Biochemist: Cas2, a bacterial CRISPR-associated endoribonuclease, presents strands and loops where greasy side chains lie among polar groups. An 84-residue minibinder has to cover that surface while paying for the water it displaces.

The target: MSRRFYIVSYDVTDDKRRTRVYKALLGYGDRVQYSVFCCQLNPRERVQMETRLRDEIHHDDDQVLVVDAGPVRGAQPEPEVAYVGKTWKPQPRSLVV

The starting binder: NIIIIDDDDDDDEFALGLFSGAPDNIKRQLKRLFRTLISLDPNEGNILYVRLYRVLKKFVREFGGSLEEFEKVLAEAKEKAKKQ

Modelled complex:
């Protein structure tokens, strides 16, 4: 079960919810900047972290950006992005027919 | 909230050029990631720097920005941070 490097940024305005998010993330990684954590997690721990974050935030007001930056060791693939709370997806690319 | 006061004007200008396709809440988080990158030592042994740099490049491409402009803005921001 290999660990992957995650960068987690959160945008939570309510002080109580923000403190709970901060404390939750301390169980998974280290704070590297205001509202930014780095975490080294296996797949199970990542799902647990995201589930915990969903339980702590307000889905209309808050957003957590979870970036999978690839394996801790080895080649670094293109990073993958997930959102908890408010979501956004890029538009599909256009087809020229 | 101190973050709101400090982040509105200066950071929005550079974010408009780099992350123009992103909603405002995403731009705010990308600004925090960019500030984090500026604060890190840019050596190849700094895993966080290397990984965060690649993440921000992905967002620049995803939101229609220029990687050349990203490099210029990053260099300018690092010089500005050194003078403070």
């Amino acid at each position: 079960m290999s660990r992957r490097f995650y960068i987690v940024s959160y945008d939570v305005t309510d002080d109580k919810r923000r403190t709970r998010v901060y404390k939750a993330l301390l169980g998974y990684g280290d704070r590297v900047q205001y509202s930014v954590f780095c975490c080294q997690l296996n797949p199970r721990e990542r799902v647990q972290m995201e589930t915990r974050l969903r339980d702590e935030i307000h889905h209309d007001d808050d957003q957590v950006l979870v970036v999978d930056a690839g394996p801790v060791r080895g080649a670094q693939p293109e990073p993958e992005v997930a959102y908890v709370g408010k979501t956004w997806k890029p538009q599909p690319r256009s087809l020229v027919v | 909230n101190i973050i709101i006061i400090d982040d509105d004007d200066d950071d929005d200008e550079f974010a408009l050029g780099l992350f123009s396709g992103a909603p405002d809440n995403i731009k705010r988080q990308l600004k925090r990631l960019f500030r984090t990158l500026i604060s890190l030592d840019p050596n190849e042994g700094n895993i966080l720097y290397v990984r965060l740099y690649r993440v921000l490049k992905k967002f620049v491409r995803e939101f229609g920005g220029s990687l050349e402009e990203f490099e210029k803005v990053l260099a300018e921001a690092k010089e500005k941070a050194k003078k403070q």

Structural biologist: All structures and outcomes here are computed, not measured. Each trial makes swaps in the template, the best binder so far.

Biochemist: Binder Arg28 forms a salt bridge with target Asp11. Binder Arg51 lies against target Phe5 and Gln76 and hydrogen-bonds to the backbone from Ala69 to Val72. Is R28E+R51F tolerated without loss of predicted affinity?

Structural biologist: No, the predicted loss is large, and no reliable pose emerges. Glutamate would face a like charge and phenylalanine cannot donate hydrogen bonds, so either could be responsible.

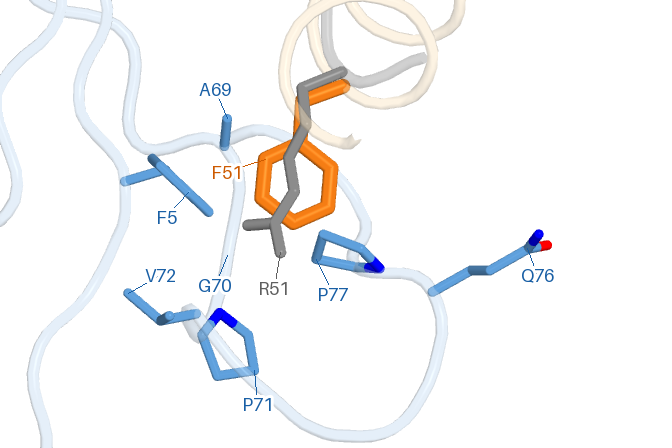
R51F near target Phe5 and Ala69 to Val72, with the old side chain gray, the new one orange and target residues blue. Dashes in these pictures mark polar contacts in a single prediction; only those that persist from model to model count as bonds in the text.

Biochemist: Binder Thr36 touches target Gln33, and binder Leu48 meets target Phe5, Ile7 and Val32. Is T36V+L48M a gain or a loss?

Structural biologist: A predicted loss. Val36 keeps Gln33, but Met48 trades those hydrophobic partners for target Cys38. Branched leucine may fill that patch better, though neither swap is isolated.

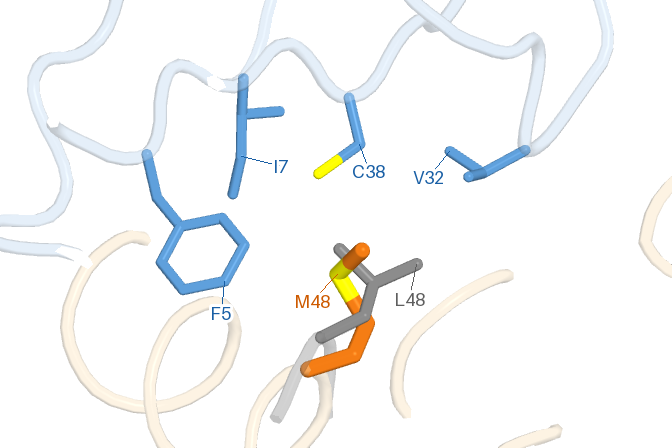
L48M with target Phe5, Ile7, Val32 and Cys38.

Biochemist: Binder Lys58 pairs with target Glu78, bonds to the Pro79 backbone and touches Val81. Binder Phe59 covers target Leu65 and Val81. Does K58N+F59D bind more tightly than the template?

Structural biologist: No, far less tightly in the prediction, with no trustworthy pose. Removing a salt bridge and putting a charge against hydrophobic residues could both contribute.

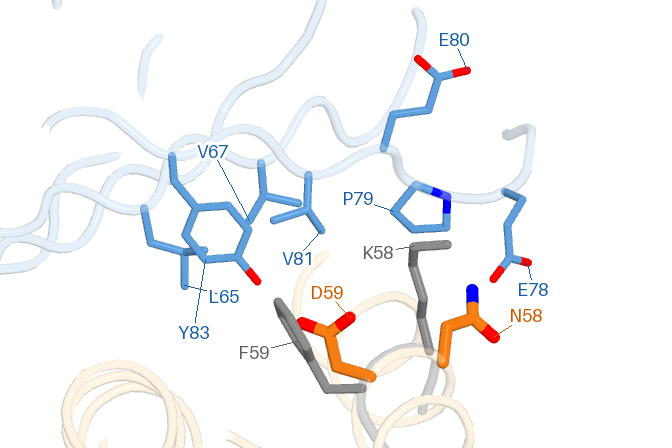
K58N+F59D laid onto the earlier pose, near target Leu65, Glu78, Pro79 and Val81.

Biochemist: True or false: R28L+F59N, replacing the binder's partners for target Asp11 and for Leu65 and Val81, would favor binding.

Structural biologist: False; it is predicted to disfavor binding strongly, and the placement becomes uncertain. Leucine cannot pair with aspartate, and asparagine is poor cover for a greasy surface. Their shares cannot be separated.

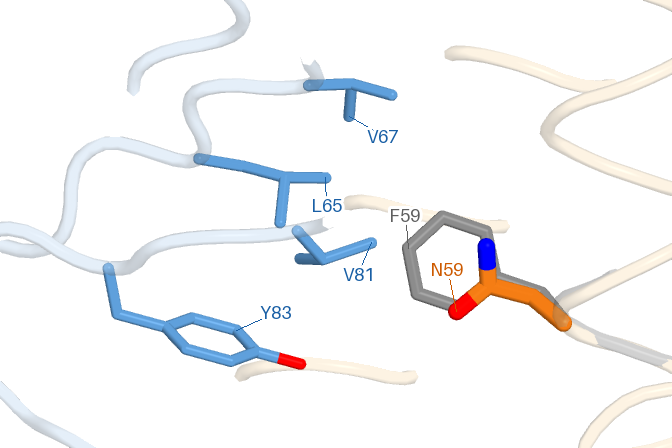
F59N laid onto the earlier pose, near target Leu65, Val67, Val81 and Tyr83.

Biochemist: Is R51D alone tolerated, where the arginine bonds to the target backbone from Ala69 to Val72?

Structural biologist: No, predicted affinity falls sharply, with no dependable pose. This isolates position 51. Arginine presumably donates hydrogen bonds to backbone carbonyls, whereas aspartate is short and offers only more electron-rich oxygens.

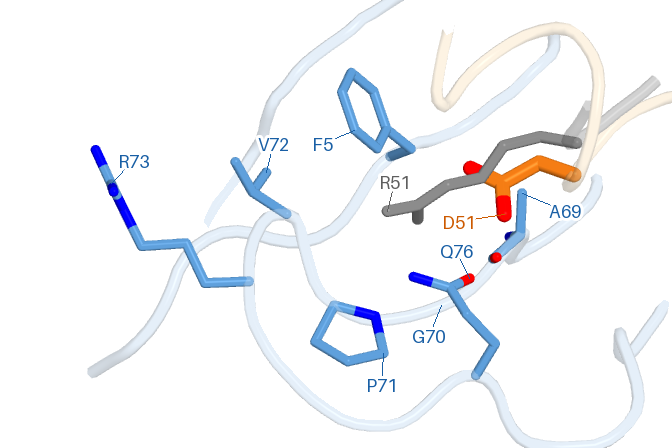
R51D near target Phe5, Ala69 to Arg73, and Gln76.

Biochemist: With binder Thr36 against target Gln33 and Arg51 on that same backbone, is T36I+R51Y a gain or a loss?

Structural biologist: A large predicted loss. Ile36 adds target Val36. Tyr51 touches target Phe5 and Ala69 but bonds only to the Pro71 backbone, and binder Arg54 loses its bond to target Pro77. A hydroxyl probably cannot replace a guanidinium, though isoleucine may contribute too.

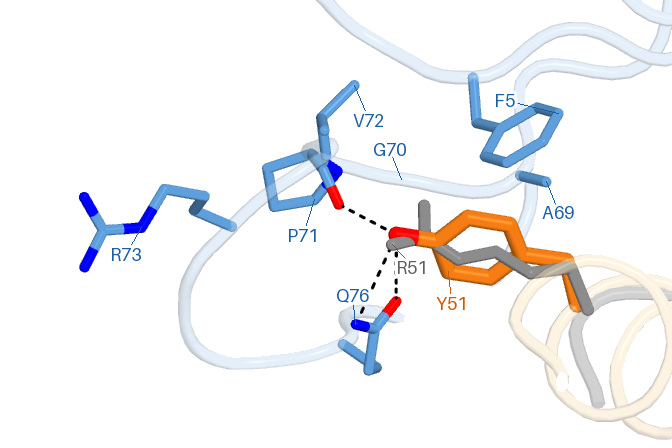
R51Y near target Phe5, Ala69 and Pro71.

Biochemist: Binder Lys58 has its salt bridge to target Glu78 and contacts with Pro79 and Val81. Does K58W bind more tightly?

Structural biologist: Yes, more tightly as modelled, and it becomes the template. Tryptophan gives up the salt bridge and backbone bond but lies across Glu78, Pro79 and Val81, while binder Leu48 loses target Ile7. Broad nonpolar cover seems worth more here than an ion pair competing with water.

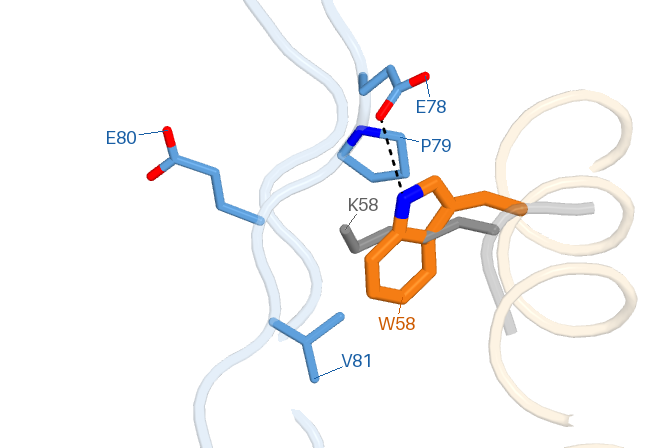
K58W with target Glu78, Pro79 and Val81.

Biochemist: Binder Ile4 has no lasting target contact, and binder Asn25 hydrogen-bonds to target Gln63. True or false: I4D+N25P would favor binding.

Structural biologist: False; predicted binding is about unchanged, so the template stays. Asp4 bonds to target Tyr10, Arg18 and Ser35, while Pro25 only grazes Asp11 and Gln63. The effects may cancel, or both may be small.

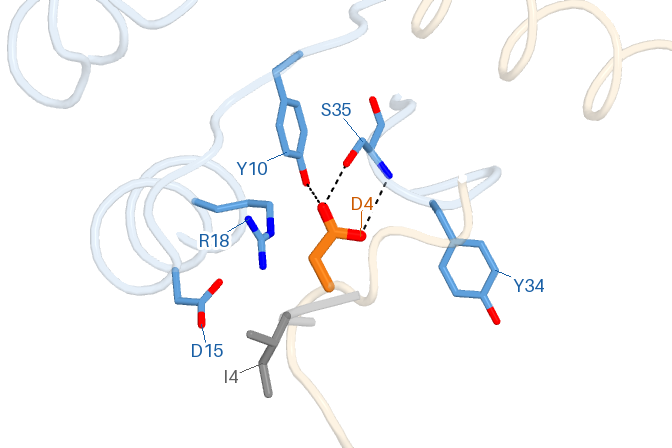
I4D near target Tyr10, Arg18 and Ser35.

Biochemist: Is I4R, at that same unengaged binder position, tolerated?

Structural biologist: Yes, with predicted affinity about unchanged. Arginine finds no steady partner either, probably remaining in solvent, and is not kept.

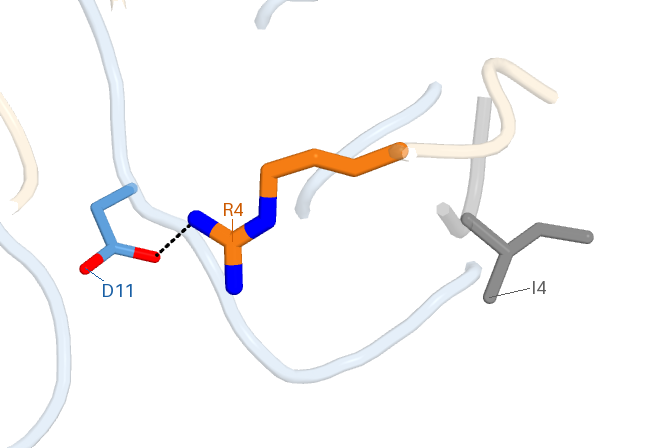
I4R with target Asp11, the old binder laid onto the new pose.

Biochemist: Binder Ile2 brushes target Tyr22, and Ile3 rests against it. Is I2V+I3Y a gain or a loss?

Structural biologist: A predicted wash, and not kept. Neither new residue holds the target. Binder Asn25 gains contact with target Gln63 and Trp88, while binder Gln29 loses bonds to Tyr10 and Gln63, and Phe59 leaves target Leu65. The grip on Tyr22 appears dispensable.

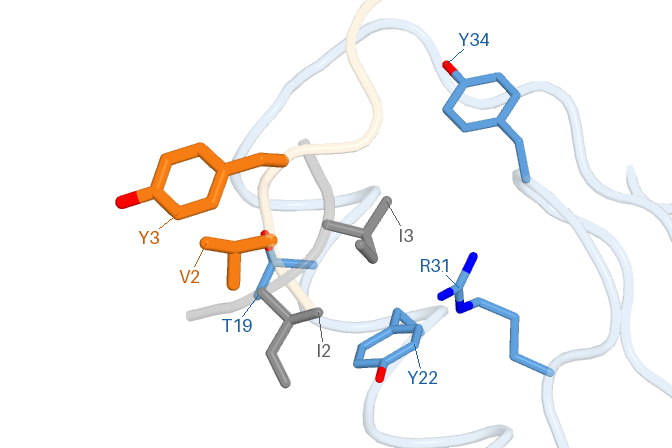
I2V+I3Y near target Thr19, Tyr22, Arg31 and Tyr34.

Biochemist: Binder Ser39 skims target Gln33, and Arg51 bonds to target Gln76 as well as the backbone. Does S39A+R51Q bind more tightly?

Structural biologist: No, less tightly by prediction. Ala39 makes no steady contact. Gln51 keeps target Phe5 and Gln76 but none of the backbone bonds, although binder Arg54 picks one up at Ala69. Those missing bonds are the likelier cause, consistent with the other replacements of Arg51.

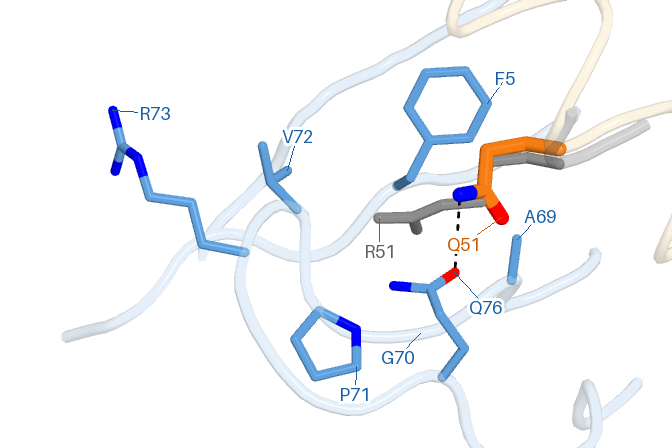
R51Q near target Phe5, Ala69 to Arg73, and Gln76.

Biochemist: Binder Ser39 is at the edge of target Gln33, and Trp58 covers target Glu78, Pro79 and Val81. True or false: S39L+W58I would favor binding.

Structural biologist: False; it is predicted to disfavor binding. Leu39 remains marginal, and Ile58 misses Val81. Binder Phe59 also loses target Val67, while Arg32 gains target Tyr34. Position 58 probably needs reach as well as hydrophobicity, though the swap is not isolated.

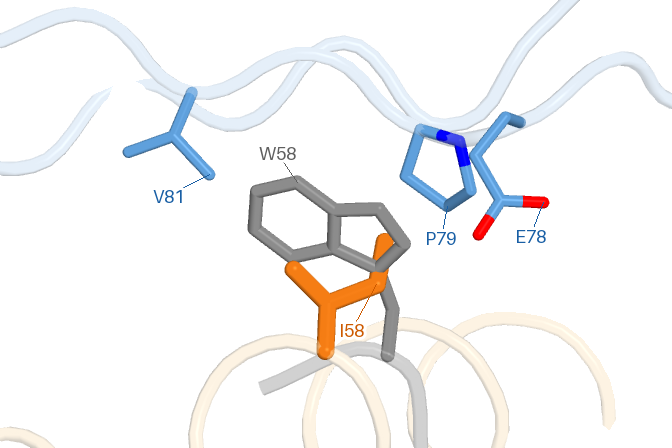
W58I with target Glu78, Pro79 and Val81.

Biochemist: Binder Arg35 lightly touches target Gln33, and Leu52 sits against target Ile7. Is R35F+L52M tolerated?

Structural biologist: Yes, with predicted affinity about the same, so the template stands. Phe35 stays peripheral, Met52 keeps Ile7, and binder Val55 reaches it too. Methionine apparently supplies similar nonpolar bulk.

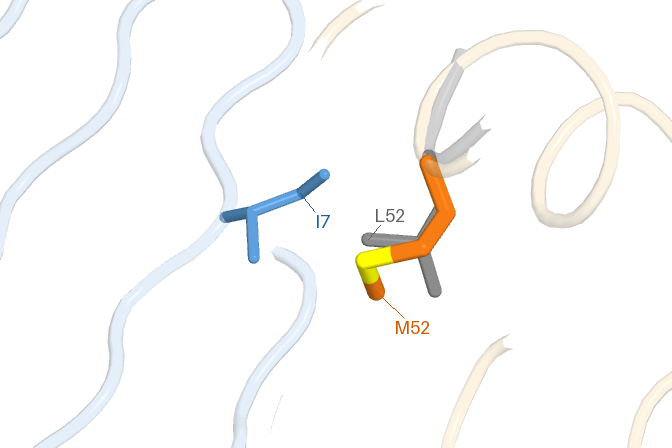
L52M with target Ile7.

Biochemist: Binder Ser20 is in a loop without steady target contact, and Thr36 touches target Gln33. Is S20P+T36A a gain or a loss?

Structural biologist: A predicted gain, and both swaps join Trp58 in the template. Pro20 has no steady partner, and Ala36 still touches Gln33. Binder Val55 gains target Ile7, while Gln29 loses its bond to the target's Tyr10 backbone. These contacts hardly explain the result. Proline may stiffen the loop and alanine may stabilize the helix, but neither can be credited alone.

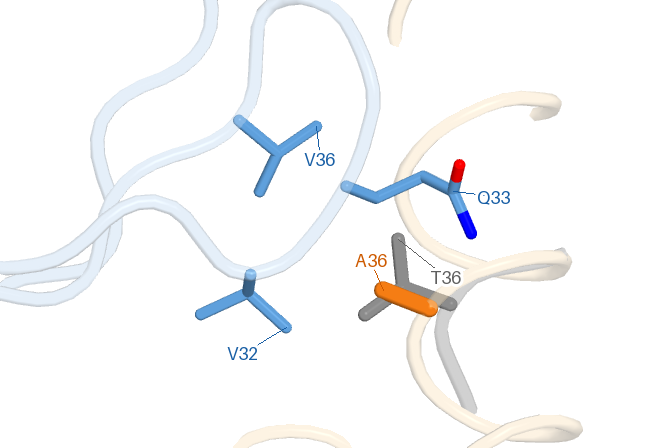
T36A with target Val32, Gln33 and Val36.

Biochemist: Binder Asn25 hydrogen-bonds to target Gln63. Does N25D bind more tightly?

Structural biologist: No, about as tightly in the model, and it is not kept. Aspartate retains the bond, and binder Gln29 adds one to the Gln63 backbone. An acceptor of similar size seems to serve equally well.

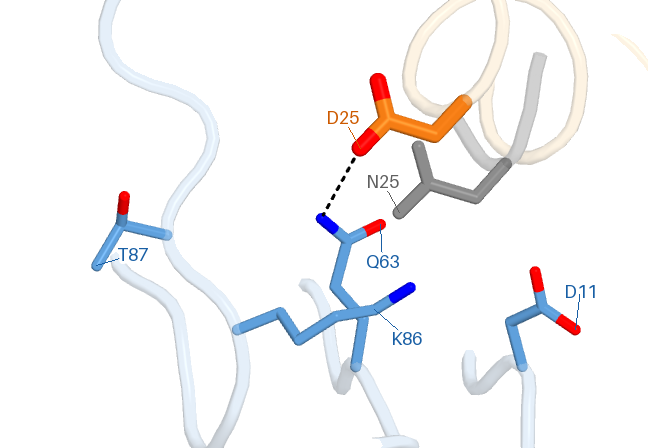
N25D near target Asp11, Gln63, Lys86 and Thr87.

Biochemist: Binder Val50 only glances off target Gln76. True or false: V50I would favor binding.

Structural biologist: False; predicted binding is essentially unaffected, and valine stays. Isoleucine is just as peripheral, so its extra carbon probably buries little.

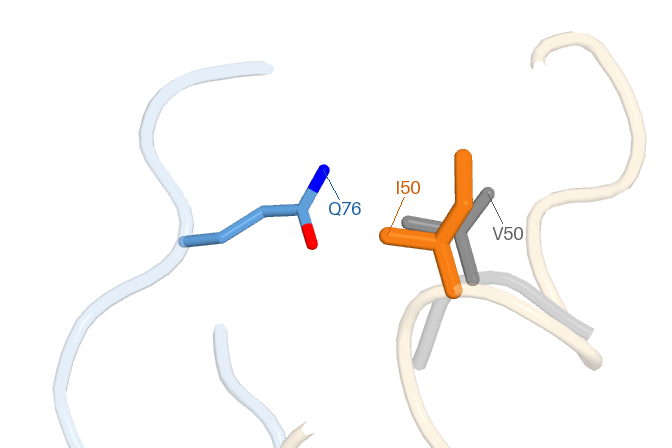
V50I with target Gln76.

Biochemist: Binder Phe59 covers target Leu65, Val67 and Val81. Is F59V tolerated?

Structural biologist: No, predicted affinity is lost. Val59 makes no steady contact, and binder Val55 loses target Ile7. New contacts from binder Arg51 to target Val72 and binder Phe63 to target Pro90 do not compensate. Valine is nonpolar but apparently too short, which also fits the poor results of the pairs containing aspartate or asparagine here.

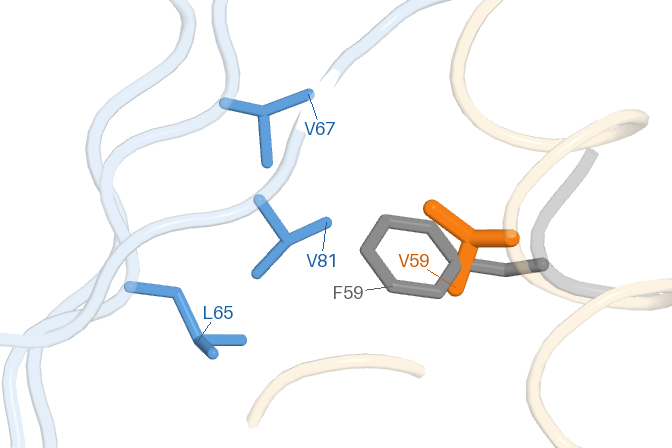
F59V with target Leu65, Val67 and Val81.

Biochemist: Which design comes out best overall?

Structural biologist: The one carrying S20P+T36A+K58W, which is predicted to bind better than the start and has a confidently modelled interface.

Its sequence: NIIIIDDDDDDDEFALGLFPGAPDNIKRQLKRLFRALISLDPNEGNILYVRLYRVLKWFVREFGGSLEEFEKVLAEAKEKAKKQ

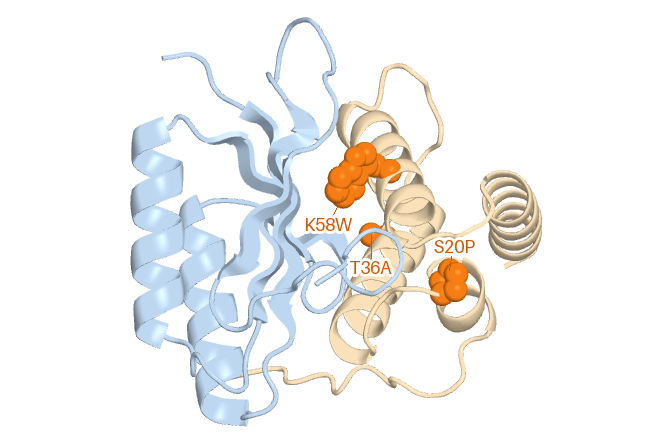
The final complex, target pale blue and binder pale orange, with side chains that differ from the start as orange spheres.

Biochemist: What does this target want from a binder?

Structural biologist: The predictions favor a long hydrogen-bond donor and broad nonpolar cover on the binder's third helix. Arg51 serves the target backbone from Ala69 to Val72, and every variant replacing it fares worse. Large aromatics suit positions 58 and 59: tryptophan over target Pro79 and Val81, phenylalanine over Leu65, Val67 and Val81. Nearby, leucine at 48 and leucine or methionine at 52 meet the target's hydrophobic strands.

On the second helix, binder Arg28 and Arg32 pair with target Asp11, and Gln29 bonds to Ser9 and Gln63, although none is tested alone. Pro20 and Ala36 are favored as a pair. Swaps at the binder's N-terminus and at 25, 35 and 50 make little predicted difference. The models argue against acidic, aromatic or shorter residues at 51, against small or polar ones at 59, and, less firmly, against shrinking 58 or removing the positive charge at 28.